Q: What is the target, and how does the starting design sit on it?

A: The target is a HIT domain-containing protein from Clostridium kluyveri, and the binder is a 91-residue minibinder. All structures and outcomes here are model predictions, untested by experiment.

Q: These are the sequences. Which residues meet?

Target: MFGCSFCSEINNDDYNNLIDKITYPAIGLNDRIVYETKNWVVMPTLGGFIKGYLLIVTKQHFISISTCPEELFSELEYLVKAVKRVFINVYNSPAIMFEHGAISQFKRGGCCVDHVHLHILPYNGDIIGEIIKDDTKHELVKSFYDVKNVVIKHNNPYIFYEDNFGRRYVLFNKYFPSQYIRKIVCNKLGISEHWDWRSKFFLENMVDTIKDVRNLKWGV

Starting binder: SKEKEEREEGLKIVEELKKIVKEAKGKLSEEERKEIVEKMEKLLKAAARLGLIISQEEGLLKEAIERIKKGELDKDQIKGLIDIFRYLFKR

The predicted pose of the binder on its target:
């Protein structure tokens, strides 16, 4: 898709997004993909303030989980389990996972990029109490299929959050600021000034994460 | 115009960079890396002055130039950076 940085990076599309083209030399490598399945790739994020901070990204362009074909969800569940196993084995940590979910190009909420990218990072703590404010509504869900159904019903941008015990929430508010979950986690880590991936790159963490996980056997 | 002249000067530096990399035998020497870094730092400064890049791009380019200085990039990665500078000064 024209104008999408993830599409450009994953599919080698001729898109004039310089960020990904500069990032590879800046980390001394040719790519950041550490694992892939038929429809998904896994890569460390720019601005990865924790080692092991990964994105799970669709190969094709879909705006969010809520617009993603249901056929991709069993593959995604397998991949999430594989990432969690890697985090236990490499970082001795459970995971939290989240998405700032847009529902269209014009209803983005706190989403910065409208291409499916689930954030999954090693973190042994629950932040649900910090996510929920007075005006926040939420539903507990079990599957990504449920996420899609809940979001279609509400027809609003959302946050998907999975806590360190695997409980899954779909949350709605009139306004979630950009990078809301990242700000919460940075605050819990005592680095509250460093949430903005546009200016705080944590490139050493990206390189270290690639070194830690790229050559592992993820499914076996 | 003054901007056009500064852009053309940047493109001359890009051509000088291409020549250094093309003529290098095998891996780049420390002296070749120093010359590349000096020229790229000039290009980066000019790109920022002319408003050709945003601050995120500038920060990442600074990191990449630092890796050239340390000998951590191969010729193909350096050619890629030269192409980025060419694009910036030509568009």
């Amino acid at each position: 898709m024209f104008g999408c940085s993830f599409c450009s990076e994953i599919n080698n599309d001729d898109y004039n997004n310089l960020i990904d083209k500069i990032t590879y030399p800046a980390i001394g490598l040719n790519d950041r993909i550490v694992y892939e399945t038929k429809n998904w790739v896994v890569m460390p994020t720019l601005g990865g303030f924790i080692k092991g901070y990964l994105l799970i990204v669709t190969k094709q362009h879909f705006i969010s989980i809520s617009t993603c074909p249901e056929e991709l969800f069993s593959e995604l569940e397998y991949l999430v389990k594989a990432v969690k196993r890697v985090f236990i084995n490499v970082y001795n940590s459970p995971a939290i996972m989240f998405e700032h979910g847009a529902i269209s190009q014009f209803k983005r909420g706190g989403c910065c990029v409208d291409h499916v990218h689930l954030h999954i990072l090693p973190y042994n703590g629950d932040i649900i109490g910090e996510i929920i404010k007075d005006d926040t509504k939420h539903e507990l869900v079990k599957s990504f299929y449920d996420v899609k159904n809940v979001v279609i019903k509400h027809n609003n941008p959302y946050i998907f959050y999975e806590d360190n015990f695997g409980r899954r929430y779909v949350l709605f508010n009139k306004y979630f600021p950009s990078q809301y979950i990242r700000k919460i986690v940075c605050n819990k880590l005592g680095i509250s000034e460093h949430w903005d991936w546009r200016s705080k790159f944590f490139l050493e963490n990206m390189v270290d994460t690639i070194k830690d996980v790229r050559n592992l056997k993820w499914g076996v | 115009s003054k901007e056009k002249e500064e852009r053309e000067e940047g493109l001359k530096i890009v051509e000088e960079l291409k020549k250094i990399v093309k003529e290098a035998k095998g891996k780049l020497s420390e002296e070749e890396r120093k010359e590349i870094v000096e020229k790229m730092e000039k290009l980066l400064k000019a790109a920022a002055r002319l408003g050709l890049i945003i601050s995120q791009e500038e920060g990442l380019l600074k990191e990449a130039i630092e890796r050239i200085k340390k000998g951590e990039l191969d010729k193909d990665q350096i050619k890629g950076l030269i192409d980025i500078f060419r694009y910036l000064f030509k568009r």

A: Binder helices 3 and 4 cover a largely hydrophobic target surface, including L18, I19, I22, P25 and A26 on one side and F201 and L203 on the other. Binder L60 reaches both sides. This design is the first template, and any that improves on the template replaces it.

Q: What do Q56A and G59N do together?

A: They are predicted to be strongly beneficial, giving a new template. Binder Q56 packs against target I19, W197, R198 and F201, whereas alanine touches only R198. N59 hydrogen-bonds to the backbone of target R198 and meets S199, where glycine offered almost nothing. The binder shifts, and its E63 gains a hydrogen bond to the target's F201 backbone. Neither substitution can be credited alone.

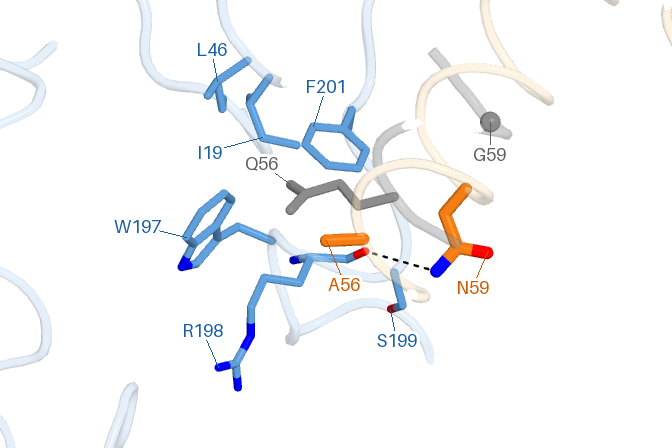
Q56A and G59N near target R198, S199 and F201, with old side chains gray, new ones orange and target residues blue. Here and below, any dashes link polar atoms that lie close in one sampled model; the description keeps to bonds found in a majority of the models.

Q: And L88R?

A: Expect a much weaker binder, with no reliable placement on the target. Binder L88 only grazes target L18 in the template, so lost contacts explain little. A charge may be unwelcome beside that hydrophobic residue.

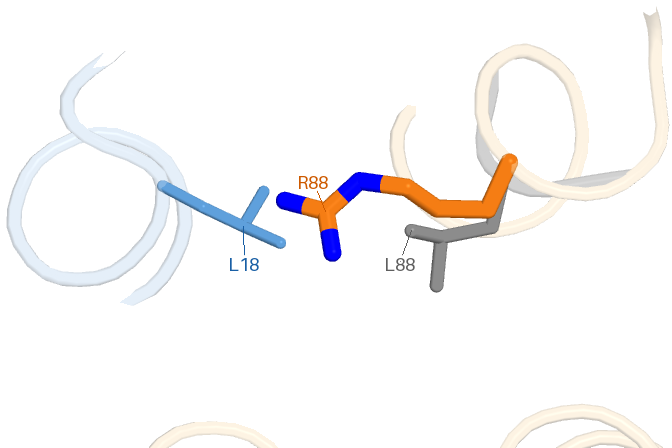
L88R beside target L18, overlaid on the template's pose.

Q: How about I84V?

A: It is expected to help, and it becomes the template. Isoleucine packs against target K21, while the shorter valine meets both K21 and I22, perhaps letting helix 4 settle better. Binder Q77 and Y87 gain hydrogen bonds to target P25 and N16, respectively, although binder E63 loses some packing.

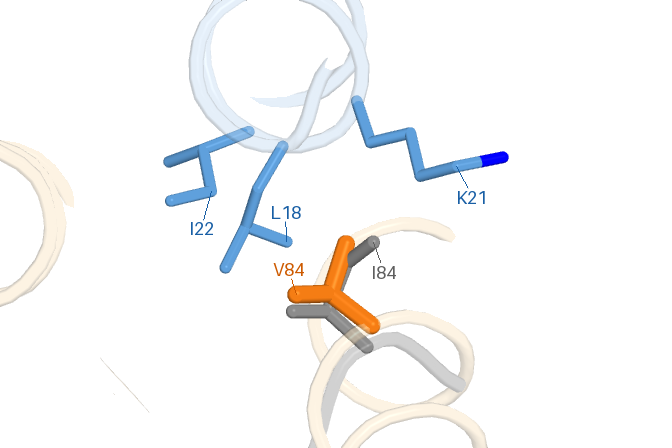
I84V with target L18, K21 and I22.

Q: What happens with E63L and G80D?

A: The pair is predicted to be highly damaging, leaving the binding position uncertain. Binder E63 hydrogen-bonds to the backbone of target F201, F202 and L203, which a leucine side chain cannot do. D80 adds bulk and charge where glycine skims target P25. Either could be responsible.

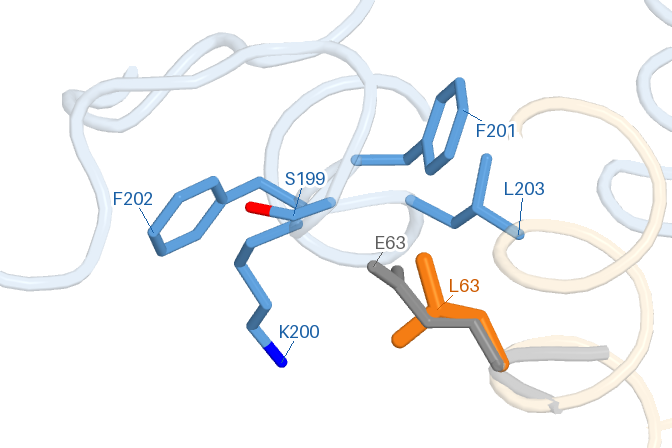
E63L near target F201, F202 and L203, overlaid on the template's pose.

Q: What about A56Q with Y87A?

A: This is expected to hurt badly. The restored glutamine adds target W197 to alanine's contact with R198, but binder E63 loses its bond to the target's L203 backbone. A87 gives up tyrosine's hydrogen bond to target N16 and its packing on K21. This design cannot separate the two effects.

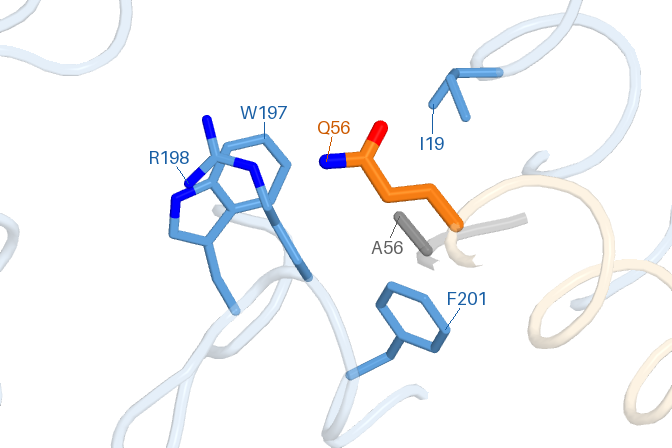
A56Q among target I19, W197, R198 and F201.

Q: How do Q77R and L81A fare?

A: They are predicted to be severely deleterious, and no dependable pose emerges. Binder Q77 bonds to the backbone of target P25 and touches G28, while binder L81 rests on the P25 ring. Alanine may leave a gap there, or arginine may fit poorly.

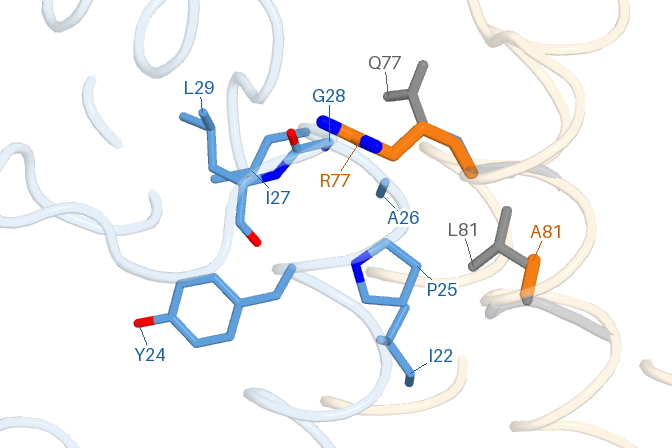
Q77R and L81A around target P25 and G28, overlaid on the template's pose.

Q: And N59Y with R67I?

A: A far weaker binder is expected, without a well-defined pose. Binder N59 and R67 hydrogen-bond to the backbone of target R198 and A26, respectively. Isoleucine has no polar side chain, and tyrosine's hydroxyl lies much farther out than asparagine's amide, so both bonds are probably lost.

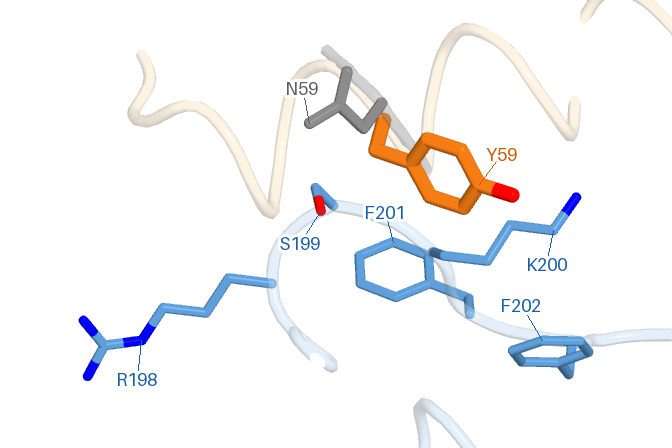
N59Y near target R198, S199 and F201.

Q: What comes of L60V and E63D?

A: Together they are predicted to be very damaging, and the docking becomes uncertain. Both side chains get shorter. Valine may not span target I19, I22, F201 and L203 as leucine does, and aspartate may miss some of glutamate's backbone partners.

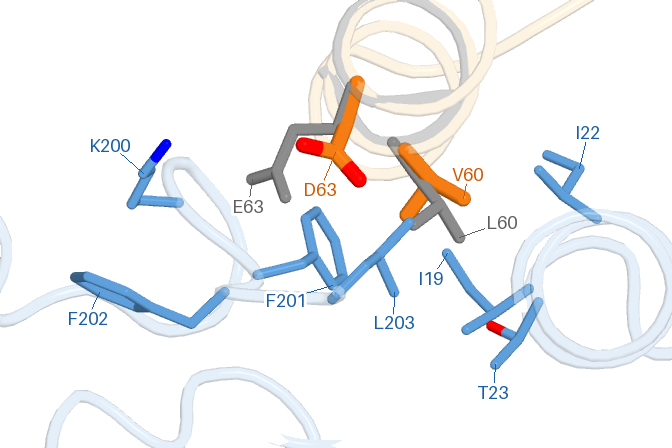
L60V and E63D near target I22, F201 and L203, overlaid on the template's pose.

Q: What if E63D comes with E72D instead?

A: That is predicted to be neutral, so the template stays. Binder D63 keeps only the F201 bond of the three to the target backbone, but gains a salt bridge with target K200. Binder position 72 still holds a negative charge near target E204. Since aspartate is tolerated at 63 here, L60V is the likelier culprit in the previous design.

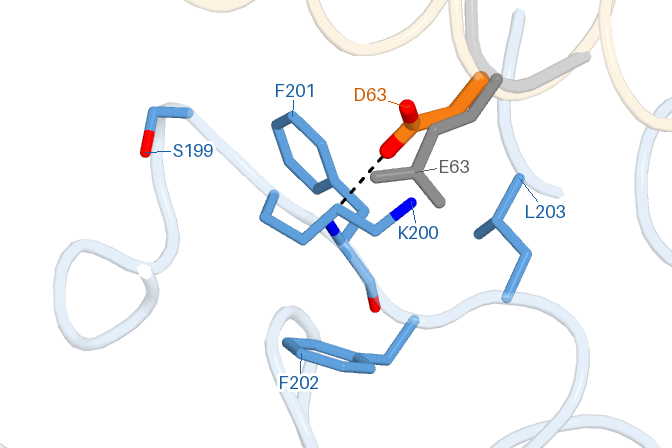
E63D beside target K200, F201 and L203.

Q: How about L61Q and K70A?

A: They are expected to hurt greatly, with no trustworthy pose. Binder L61 packs against target I22, a poor partner for a polar amide. Binder K70 has no consistent target contact, so suspicion falls on L61Q, though it is not isolated.

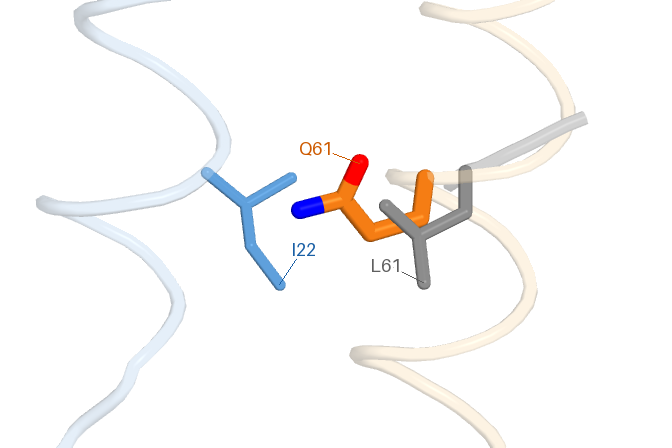
L61Q beside target I22.

Q: What do E72Y and Q77N do?

A: They are predicted to be advantageous, and both enter the template. Binder E72 sits near the like-charged target E204, whereas tyrosine packs against it, and binder R67 gains a salt bridge to it. N77 loses glutamine's bond to target P25 and makes only faint contact. Relieving repulsion is a plausible explanation, but the substitutions come together.

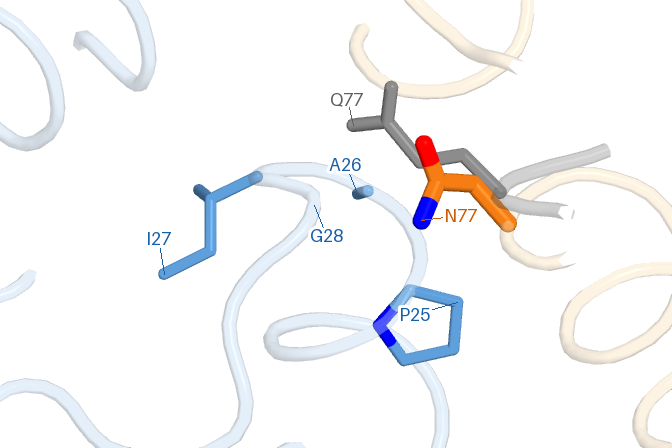
Q77N near target P25 and G28.

Q: And A56T with E63R?

A: This design is expected to be a weaker binder. Threonine adds contacts with target I19 and F201, and arginine forms a salt bridge with target E204. However, glutamate's three backbone hydrogen bonds disappear, as does binder N59's bond to target R198. The new contacts apparently do not compensate.

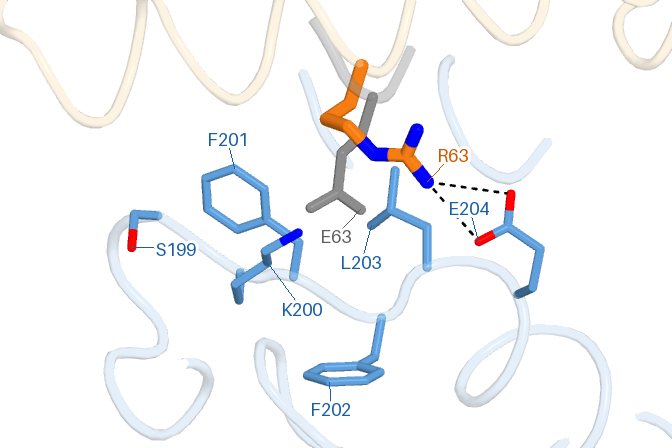
E63R near target F201, L203 and E204.

Q: What about L61F?

A: It is predicted to be tolerated, without enough gain to be kept. Phenylalanine packs against target I22 just as leucine does, suggesting that either hydrophobic shape serves. Binder V84 loses its own contact with that residue, while binder E57 picks up target I19.

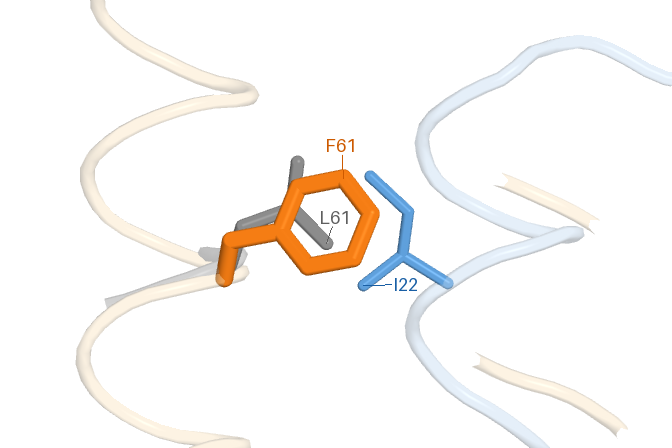
L61F beside target I22.

Q: Does S55A change anything?

A: It is predicted to be neutral and is not retained. Serine and alanine both lie at the fringe, scarcely reaching target R198, so the hydroxyl seems dispensable.

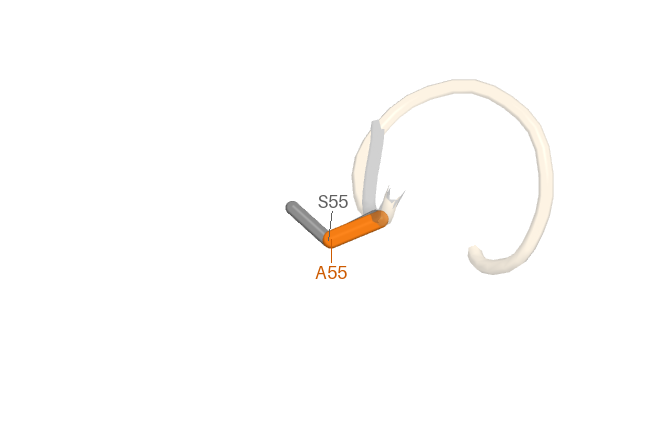
S55A, with no target residue close enough to be drawn.

Q: How do E57M and N77Q fare?

A: A much weaker binder is expected. Methionine meets target L18 and I22 just as glutamate does, Q77 touches target G28, and binder A64 loses contact with target A26. These modest changes do not explain so large a drop.

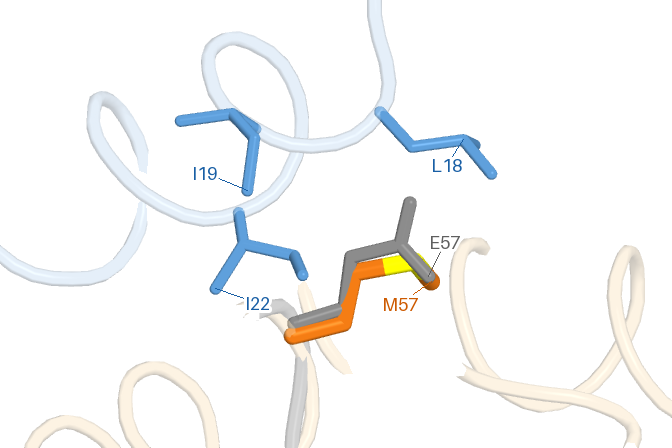
E57M with target L18, I19 and I22.

Q: What about L61F combined with Y87E?

A: The predicted effect is neutral, leaving the template unchanged. F61 again covers target I22. Binder Y87 bonds to target N16 and packs on L18, while glutamate makes no lasting contact, apparently at little cost.

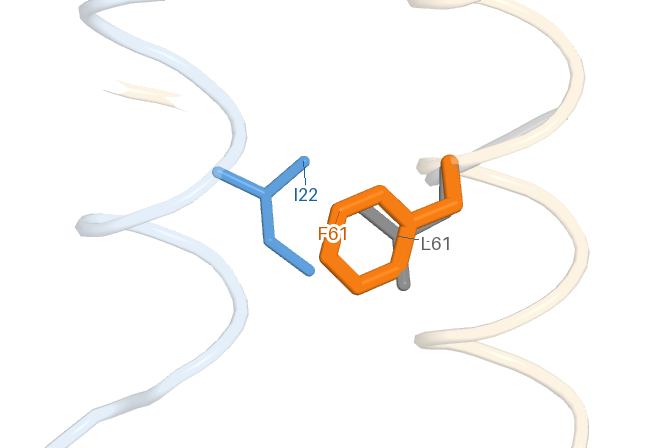
L61F against target I22.

Q: And Y87S?

A: It too is predicted to be tolerated, and is not adopted. Serine gives up both of tyrosine's target contacts, so they seem optional. That points toward A56Q in the earlier design with Y87A, although the template differed.

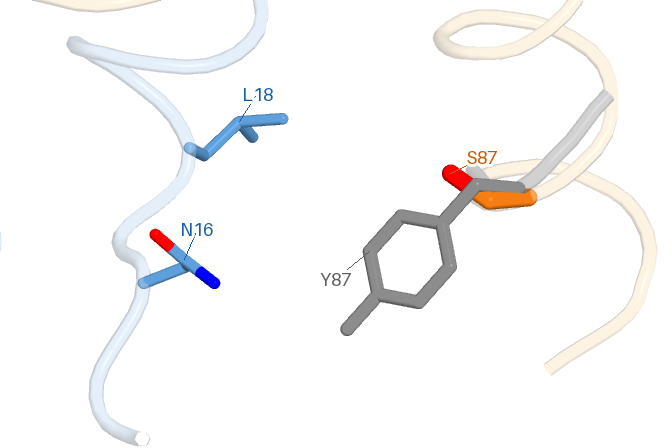
Y87S near target N16 and L18.

Q: Which design is best overall?

A: The one carrying Q56A, G59N, E72Y, Q77N and I84V. It is predicted to be a far stronger binder than the start, with a confidently modelled interface.

Final binder: SKEKEEREEGLKIVEELKKIVKEAKGKLSEEERKEIVEKMEKLLKAAARLGLIISAEENLLKEAIERIKKGYLDKDNIKGLIDVFRYLFKR

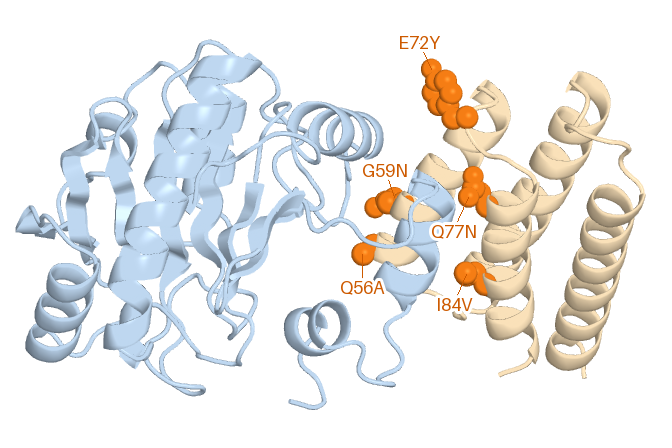
The final complex, with the target pale blue, the binder pale orange and the changed side chains as orange spheres.

Q: What does this target want from a binder?

A: The predictions favor a hydrophobic center with polar links to the target's backbone. Binder L60 spans target I19, I22, F201 and L203. Leucine or phenylalanine at binder 61 and valine at 84 suit target I22, while binder L81 and L88 rest on target P25 and L18.

Around that center, they favor an acidic residue at binder 63 for the target backbone at F201 to L203, asparagine at 59 for target R198, and arginine at 67 for target A26 and E204. Alanine at 56, tyrosine at 72 and asparagine at 77 belong to the best design, though each arrives with a partner. Binder positions 55 and 87 appear permissive.

Arginine at binder 88 is the clearest thing to avoid. Paired substitutions also argue against shrinking binder 60 or 81, making 61 polar, enlarging 56, replacing E57 with methionine, or trading backbone hydrogen bonds for extra packing.